# Designing a minibinder against a DUF192 domain protein

The site on this DUF192 domain-containing protein from Verrucomicrobiota posed a mixed chemical problem: aromatic side chains lay among lysines, arginines and glutamates, so an 88-residue minibinder had to accommodate both oily and charged surfaces. All structures and binding changes below were computed from modelled interfaces, not measured.

Target sequence: MNKLLRHIILFLAVLLSACDDKTRNKNDGPKTRFSIQVGDKTVQARITCTEKERQRGLMHVKSMPENEGMLFLARKPEKHGFWMKNTLIPLDIGYFCSDGLLREVHPMYPRNLDSVHSLRDDIRYALEMNQGWFQQNGIIPGARLGLDSVADAIRRRGYSPNLWID

Starting binder: DDDDDVIVLSFDEDDAESEIRRLEKLLGGRDFEIFPGGRSFDRVYVILRKDFLDDDKFKKLQKLVDDYLDNDDDDEFDFEEVFKILSD

Modelled complex:
């Protein structure tokens, strides 16, 4: 291999590695954790953009770091129910209205197929965290989901925030 | 474990009536549970219990659902394979 071709291949390999690193950091997918504001706290949450992602949820997760979670997005406000099929760790679910206000927090127990329903019929977002997280962080009903941080995560996933944020 | 003894199928609300009729026909009118609007995204959920299926059919369906949910592809669930498995 001549020296020029070898230098071109090495340069392209370095460029591809740098682009791949930047692309992986910028090409966000279903497993990317986004910084999401919840009251005065920041969580590292995956967001659900597709029906497969919503159905999968946190199934088969054996442990989750304290500040990690999953944010579920509904296209319109409605009554929601979440279950724990194939879900191995105890969770709490926080139900938020369209304005980002937390209205309800409910415990959810591993492998329980009974749905944990919202009491309200105007829920737009649901956040699953390790059980105890809301209490430990002083996040109670009235705390605000940072919708600007959610909108940024939606854009980074390649979607329009208008699908889920008014 | 109750969780391991069920399979959940998720149908678009618009397709659910016809797909449920197909299931009823294939299962000979066996009881299965229907949850409208489970995660409230215009879905109808059907719960198939292990006790209502042959062990072989249950394992095949469980694998089909688990493989779909475990992959990161933006594919759709293969309902025709469900009906094929049930009709064996």
């Amino acid at each position: 291999m001549n020296k020029l071709l070898r230098h071109i291949i090495l340069f392209l390999a370095v460029l591809l590695s740098a682009c791949d690193d930047k692309t992986r950091n910028k090409n966000d997918g279903p497993k990317t954790r986004f910084s999401i504001q919840v009251g005065d706290k920041t969580v590292q949450a995956r967001i659900t953009c597709t029906e497969k992602e919503r159905q999968r949820g946190l199934m088969h997760v054996k442990s989750m770091p304290e500040n990690e979670g999953m944010l579920f997005l509904a296209r319109k406000p409605e009554k929601h129910g979440f279950w724990m099929k194939n879900t191995l760790i105890p969770l709490d679910i926080g139900y938020f209205c369209s304005d980002g206000l937390l209205r309800e927090v409910h415990p959810m127990y591993p492998r329980n197929l009974d749905s944990v329903h919202s009491l309200r019929d105007d829920i737009r977002y649901a956040l699953e965290m390790n059980q105890g997280w809301f209490q430990q962080n002083g996040i109670i009903p009235g705390a605000r989901l940072g919708l600007d941080s959610v909108a940024d995560a939606i854009r980074r996933r390649g979607y329009s925030p208008n699908l889920w944020i008014d | 474990d109750d969780d391991d003894d069920v399979i959940v199928l998720s149908f678009d609300e618009d397709d659910a009536e016809s797909e449920i009729r197909r299931l009823e026909k294939l299962l000979g009118g066996r009881d299965f549970e229907i949850f409208p609007g489970g995660r409230s995204f215009d879905r109808v959920y059907v719960i198939l219990r292990k006790d209502f299926l042959d062990d072989d059919k249950f394992k095949k369906l469980q694998k089909l659902v688990d493989d779909y949910l475990d992959n990161d592809d933006d594919d759709e669930f293969d309902f025709e394979e469900v009906f094929k498995i049930l009709s064996d």

Each step was built on and compared with the baseline, the best design up to that point. Substituted residues always belong to the binder.

## 1. L69->T

L69, in the second helix, made a backbone hydrogen bond to target R56. Predicted affinity following L69->T turned out far lower, and the starting design remained the baseline. The variant could not be placed reliably on the target. Threonine keeps the backbone groups but is shorter and less suited to helices, which may have unsettled this segment.

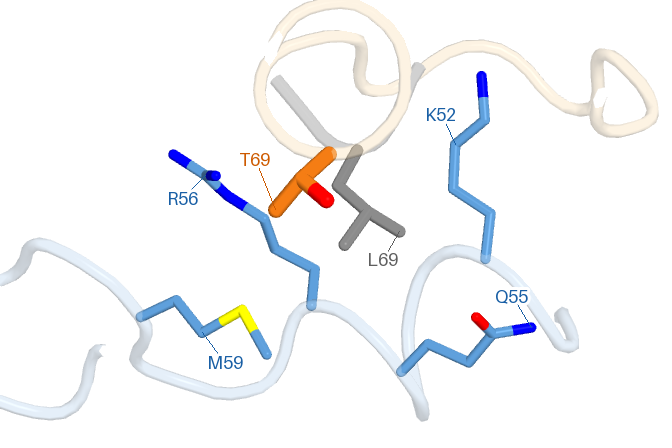
L69->T laid onto the earlier pose, with the old side chain gray, the new one orange and target K52, Q55, R56 and M59 blue. Here and below, any dashes link polar atoms that lie close in one sampled model; the text goes by what most predictions agree on, which may be fewer bonds.

## 2. D1->M/D42->E

Both residues lay in loops, D1 against target R111 and D42 grazing target K76. With D1->M/D42->E in place, modelled binding was much stronger, and this became the baseline. M1 rested on target L113, E42 formed a salt bridge with K76 and a backbone hydrogen bond to target E78, and binder G37 bonded to target H117. Methionine's nonpolar contact and glutamate's longer reach could both have helped.

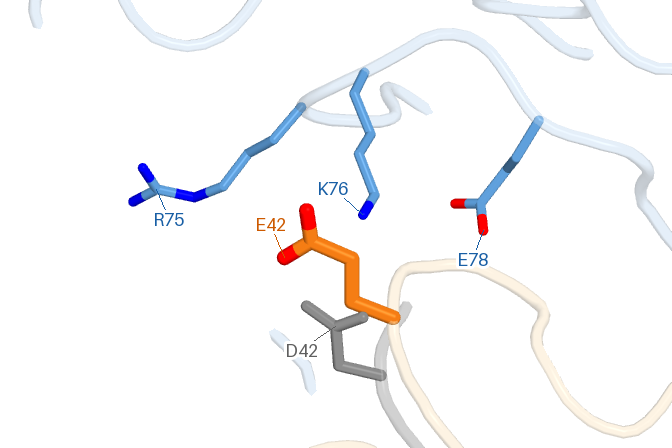
D42->E with target R75, K76 and E78.

## 3. E13->D/L69->E/D73->K

E13, in the first helix, paired with target K76. L69 contacted target Q55 and R56, and the backbone of loop residue D73 bonded to target K52. Taken together, the substitutions appeared to disfavor predicted binding and were dropped. The binder adopted a different pose in which none of the three held a lasting contact. A shortened acid, a lost leucine and a positive charge near K52 were all plausible causes.

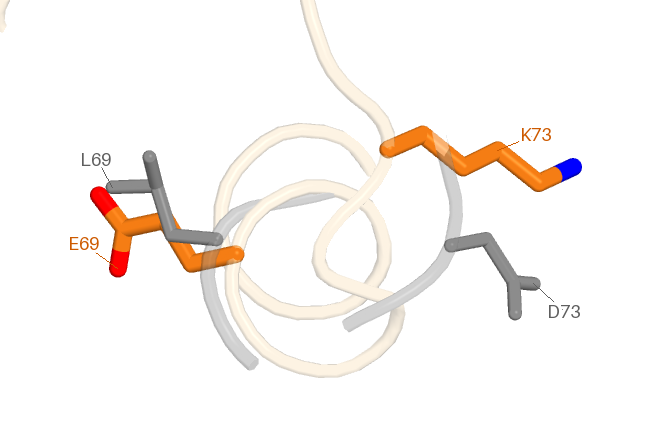
L69->E and D73->K, with the old binder laid onto the new pose and no target residue close enough to draw.

## 4. F35->I/R39->M/F41->S

F35, on the second strand, lay against target W83 and S115. In the following loop, R39 brushed target E78 and K79, while F41 packed among target R54, F72, L73, A74, H80 and F82. The combination was expected to improve binding and was carried forward. In a shifted pose, I35 lost steady contact, S41 hydrogen-bonded to E78, and M39 met F72 and F82. Methionine apparently took over part of the phenylalanine's hydrophobic role.

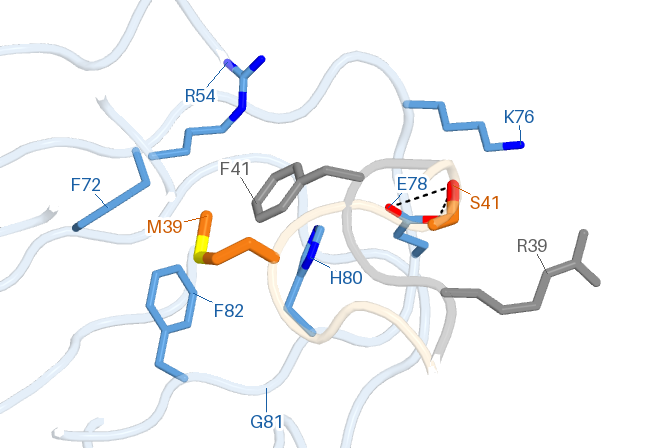
F41->S and R39->M, with the old binder laid onto the new pose, near target F72, E78, H80 and F82.

## 5. Y45->P

Y45, on the third strand, only skimmed target E51. Set against the baseline, the variant was indistinguishable in computed binding and was not kept. P45 made no persistent contact, while binder M39 gained a backbone hydrogen bond to target H80. The tyrosine probably had little to lose in this pose.

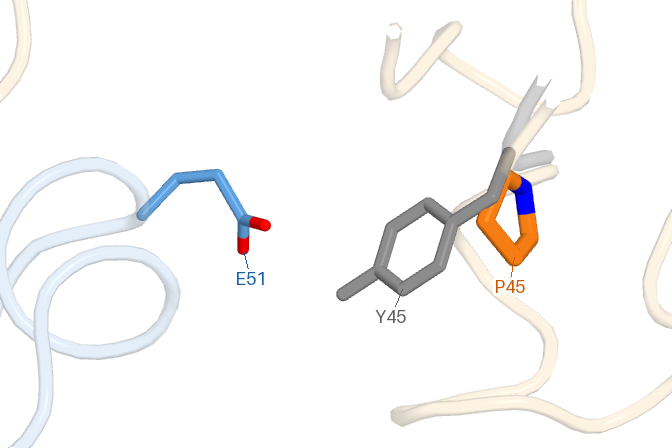
Y45->P beside target E51.

## 6. D73->E/D74->L/D75->Q

In this acidic loop, D73 bonded to target K52 through its backbone, D75 formed a salt bridge with it, and D74 had no regular partner. The predicted effect on binding was unfavorable, so the baseline stood. L74 took over the backbone bond, but the salt bridge vanished, as did binder N71's hydrogen bonds to target K52 and R56. Removing two negative charges likely suited this basic patch poorly.

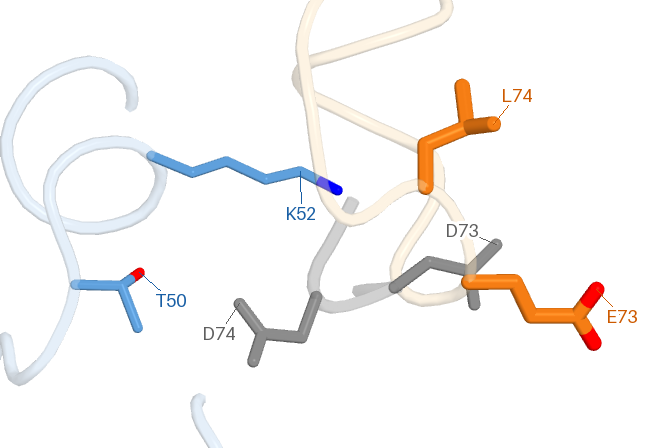
D73->E and D74->L with target T50 and K52.

## 7. V8->A/R22->K/D70->A

V8, on the first strand, packed against target W83 and K85. Of the two helical residues, R22 had no steady partner and D70 lightly touched target R56 and H60. Computed affinity following the substitutions was higher, giving a new baseline. A8 retained W83, K22 and A70 made little or no contact, and binder Y45 gained target Q55. These small changes did not clearly explain the gain.

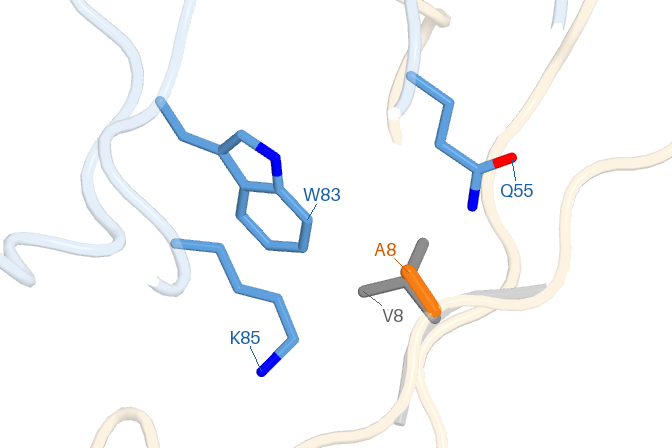
V8->A with target Q55, W83 and K85.

## 8. I35->L/R43->F

In this baseline I35 touched target W83, and R43, on the third strand, rested against target E51. With I35->L/R43->F in place, predicted binding was weaker, and the pair was discarded. L35 lost W83, while F43 stayed against E51. Despite new hydrogen bonds elsewhere, the lost packing or an uncharged ring beside an acid may have been costly.

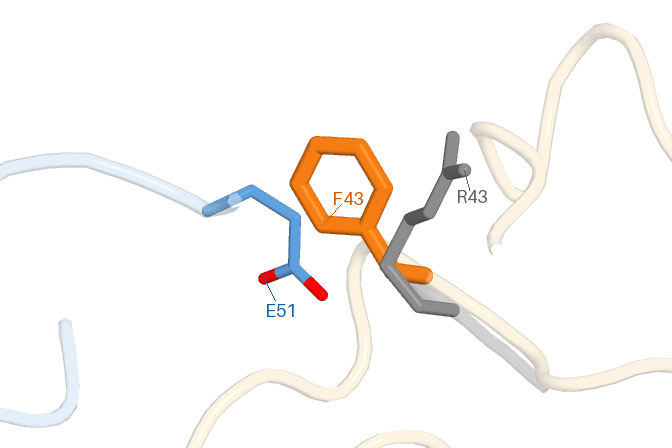
R43->F against target E51.

## 9. I47->Y/Y68->H/D75->P

I47, on the third strand, contacted target W83. Y68, in the second helix, packed against target K52 and bonded to it through the backbone, while D75 paired with its charge. Together, the substitutions strongly disfavored modelled binding and were rejected. Y47 and H68 kept their packing partners, but K52 lost the salt bridge and its hydrogen bonds from binder residues 68 and 71. Loosening the hold on this lysine was the likeliest cause.

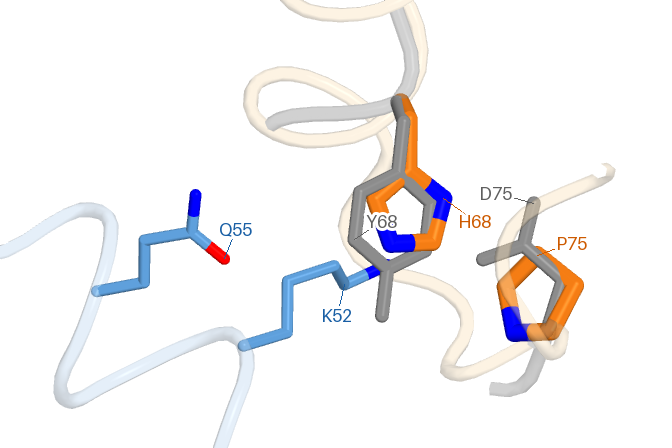
Y68->H and D75->P with target K52 and Q55.

## 10. D2->N/D3->Q/D72->L

Among these loop aspartates, D2 grazed target L113, D3 formed a salt bridge with target K85, and D72 formed bridges with target K31 and R56. The substitutions were expected to weaken binding greatly and were not retained. N2 lost contact, Q3 still made hydrogen bonds to K85 and target N86, and L72 packed against its basic neighbors. All three salt bridges were gone, suggesting that neutral contacts could not replace charge pairing.

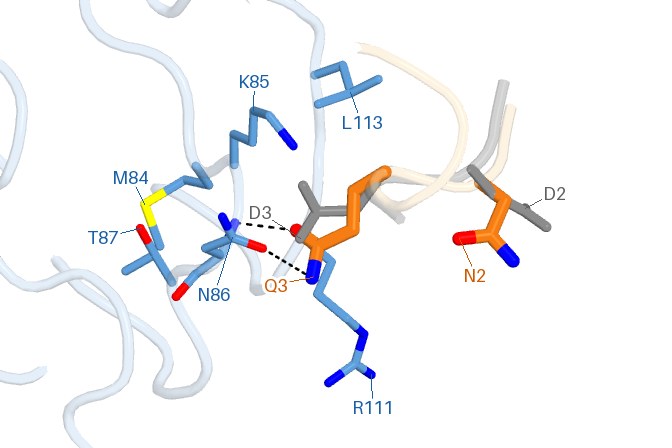
D3->Q and D2->N with target K85, N86, R111 and L113.

## 11. I35->V/M39->I/I47->V

Both isoleucines touched target W83, and M39 by now sat in a pocket of target F72, L73, A74, H80, F82, R124, Y125 and A126. Compared with the baseline, the variant was inferior in predicted binding and was set aside. V47 kept W83, but V35 did not. I39 held F72 and F82 but missed much of the pocket, probably because its branched side chain lacked methionine's reach.

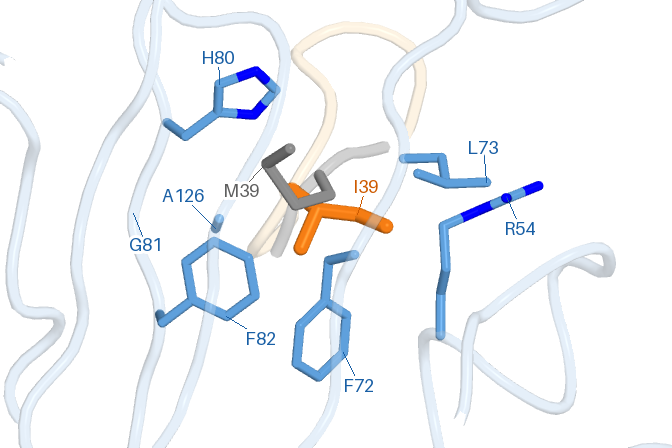
M39->I with target F72, L73, H80, F82 and A126.

## 12. M39->Q/Y45->L/Y68->Q

M39 occupied that pocket, Y45 lay against target Q55 and W83, and Y68 held target K52. The computed effect on binding was highly unfavorable, leaving the baseline unchanged. Q39 made only glancing contacts, L45 lost Q55, and Q68 kept just the backbone bond. A polar amide presumably suited the largely hydrophobic pocket poorly, though losing two aromatic rings could also have mattered.

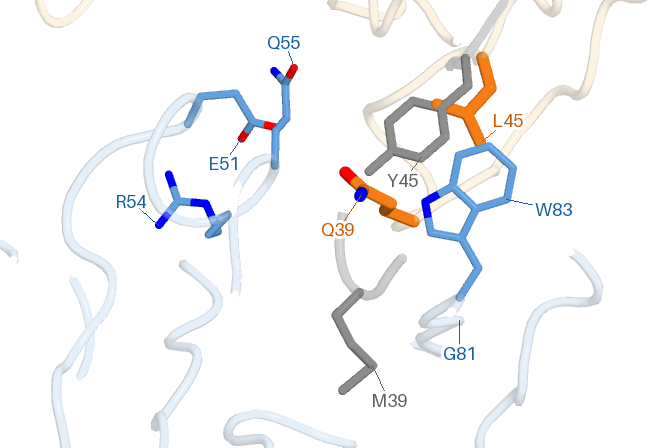
M39->Q and Y45->L, with the old binder laid onto the new pose, near target E51, R54, Q55 and W83.

## 13. S41->P/Y68->L/A70->R

S41 hydrogen-bonded to target E78, Y68 engaged target K52, and A70 brushed target R56. Predicted affinity following these substitutions was far lower, and none was kept. P41 still touched E78 but had no hydrogen to donate, and R70 remained marginal. L68 kept only the packing on K52, and binder N71 lost its bonds to K52 and R56. The missing hydrogen bonds probably contributed.

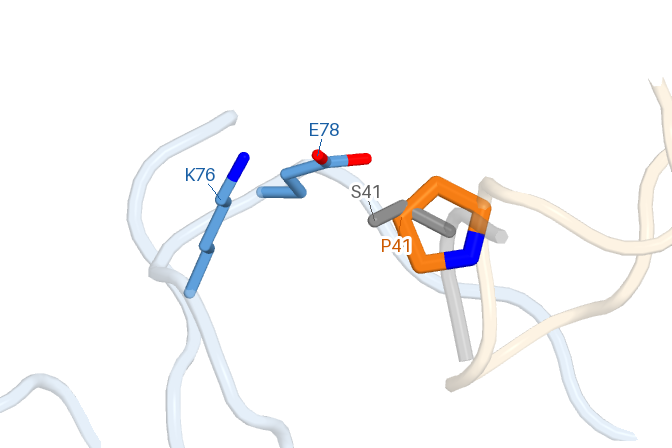
S41->P with target K76 and E78.

## 14. R43->T/Y45->E

R43 lay against target E51, and Y45 against target Q55 and W83. With both replaced, modelled binding was weaker, so the baseline was retained. T43 still touched E51, but E45 gave up the tyrosine's packing and came close to that same acid. Repulsion was a likely factor, perhaps compounded by removing the arginine's positive charge.

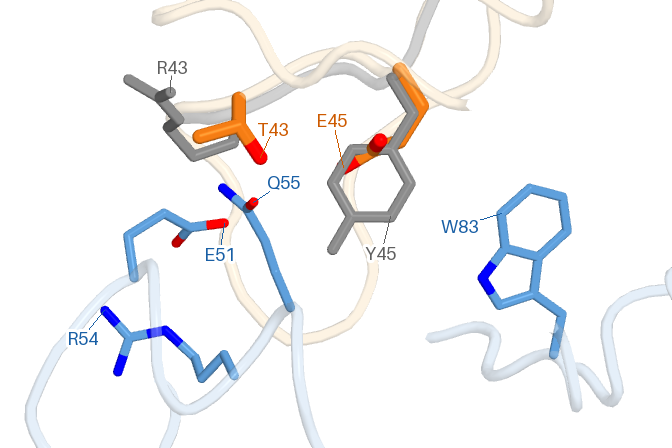
Y45->E and R43->T with target E51, R54, Q55 and W83.

## 15. G38->R

Loop residue G38 had only faint contact with target R54, G81 and F82. Taken on its own, G38->R appeared to favor predicted binding and was adopted. R38 packed against target F72 and F82 and hydrogen-bonded to the backbones of target R54 and W83, while binder A8 gained a backbone bond to target Q55. Arginine likely suited a gap offering both aromatic faces and backbone acceptors.

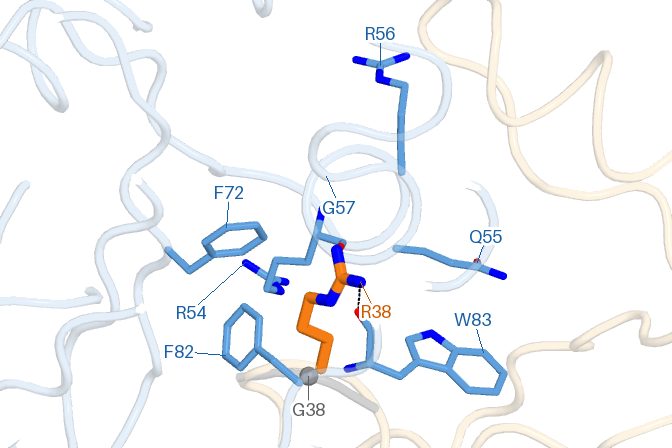
G38->R with target R54, F72, F82 and W83.

## The resulting design

The step 15 variant was the best overall, combining the substitutions from steps 2, 4, 7 and 15. Its interface was confidently modelled, and its predicted binding was far stronger than the starting design's.

Final binder: MDDDDVIALSFDEDDAESEIRKLEKLLGGRDFEIIPGRMSSERVYVILRKDFLDDDKFKKLQKLVDDYLANDDDDEFDFEEVFKILSD

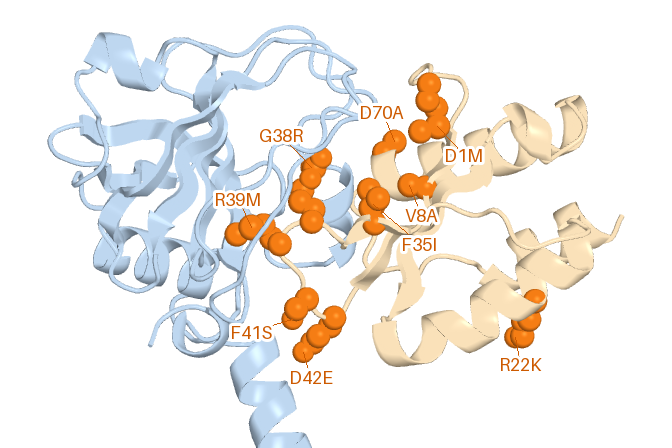
The final complex, with the target pale blue, the binder pale orange and side chains differing from the start as orange spheres.

## What the predictions favored

At the target's F72/F82 pocket, the predictions favored a long, flexible nonpolar side chain at binder position 39, with arginine beside it at 38. Target W83 was covered by binder A8, I35, Y45 and I47, and binder S41 supplied a hydrogen bond to target E78.

The target's basic patches were best matched by acids: binder D3 and D4 at K85 and R111, D72 at K31 and R56, and D75 at K52. Binder Y68, L69 and N71 completed the hold on K52 and R56.

The predictions argued against neutralizing those aspartates, replacing Y68, putting polar residues at 69, using branched or polar residues at 39, and placing an acid near target E51. Only L69->T, Y45->P and G38->R were tested alone, so the other preferences were inferred from combined substitutions.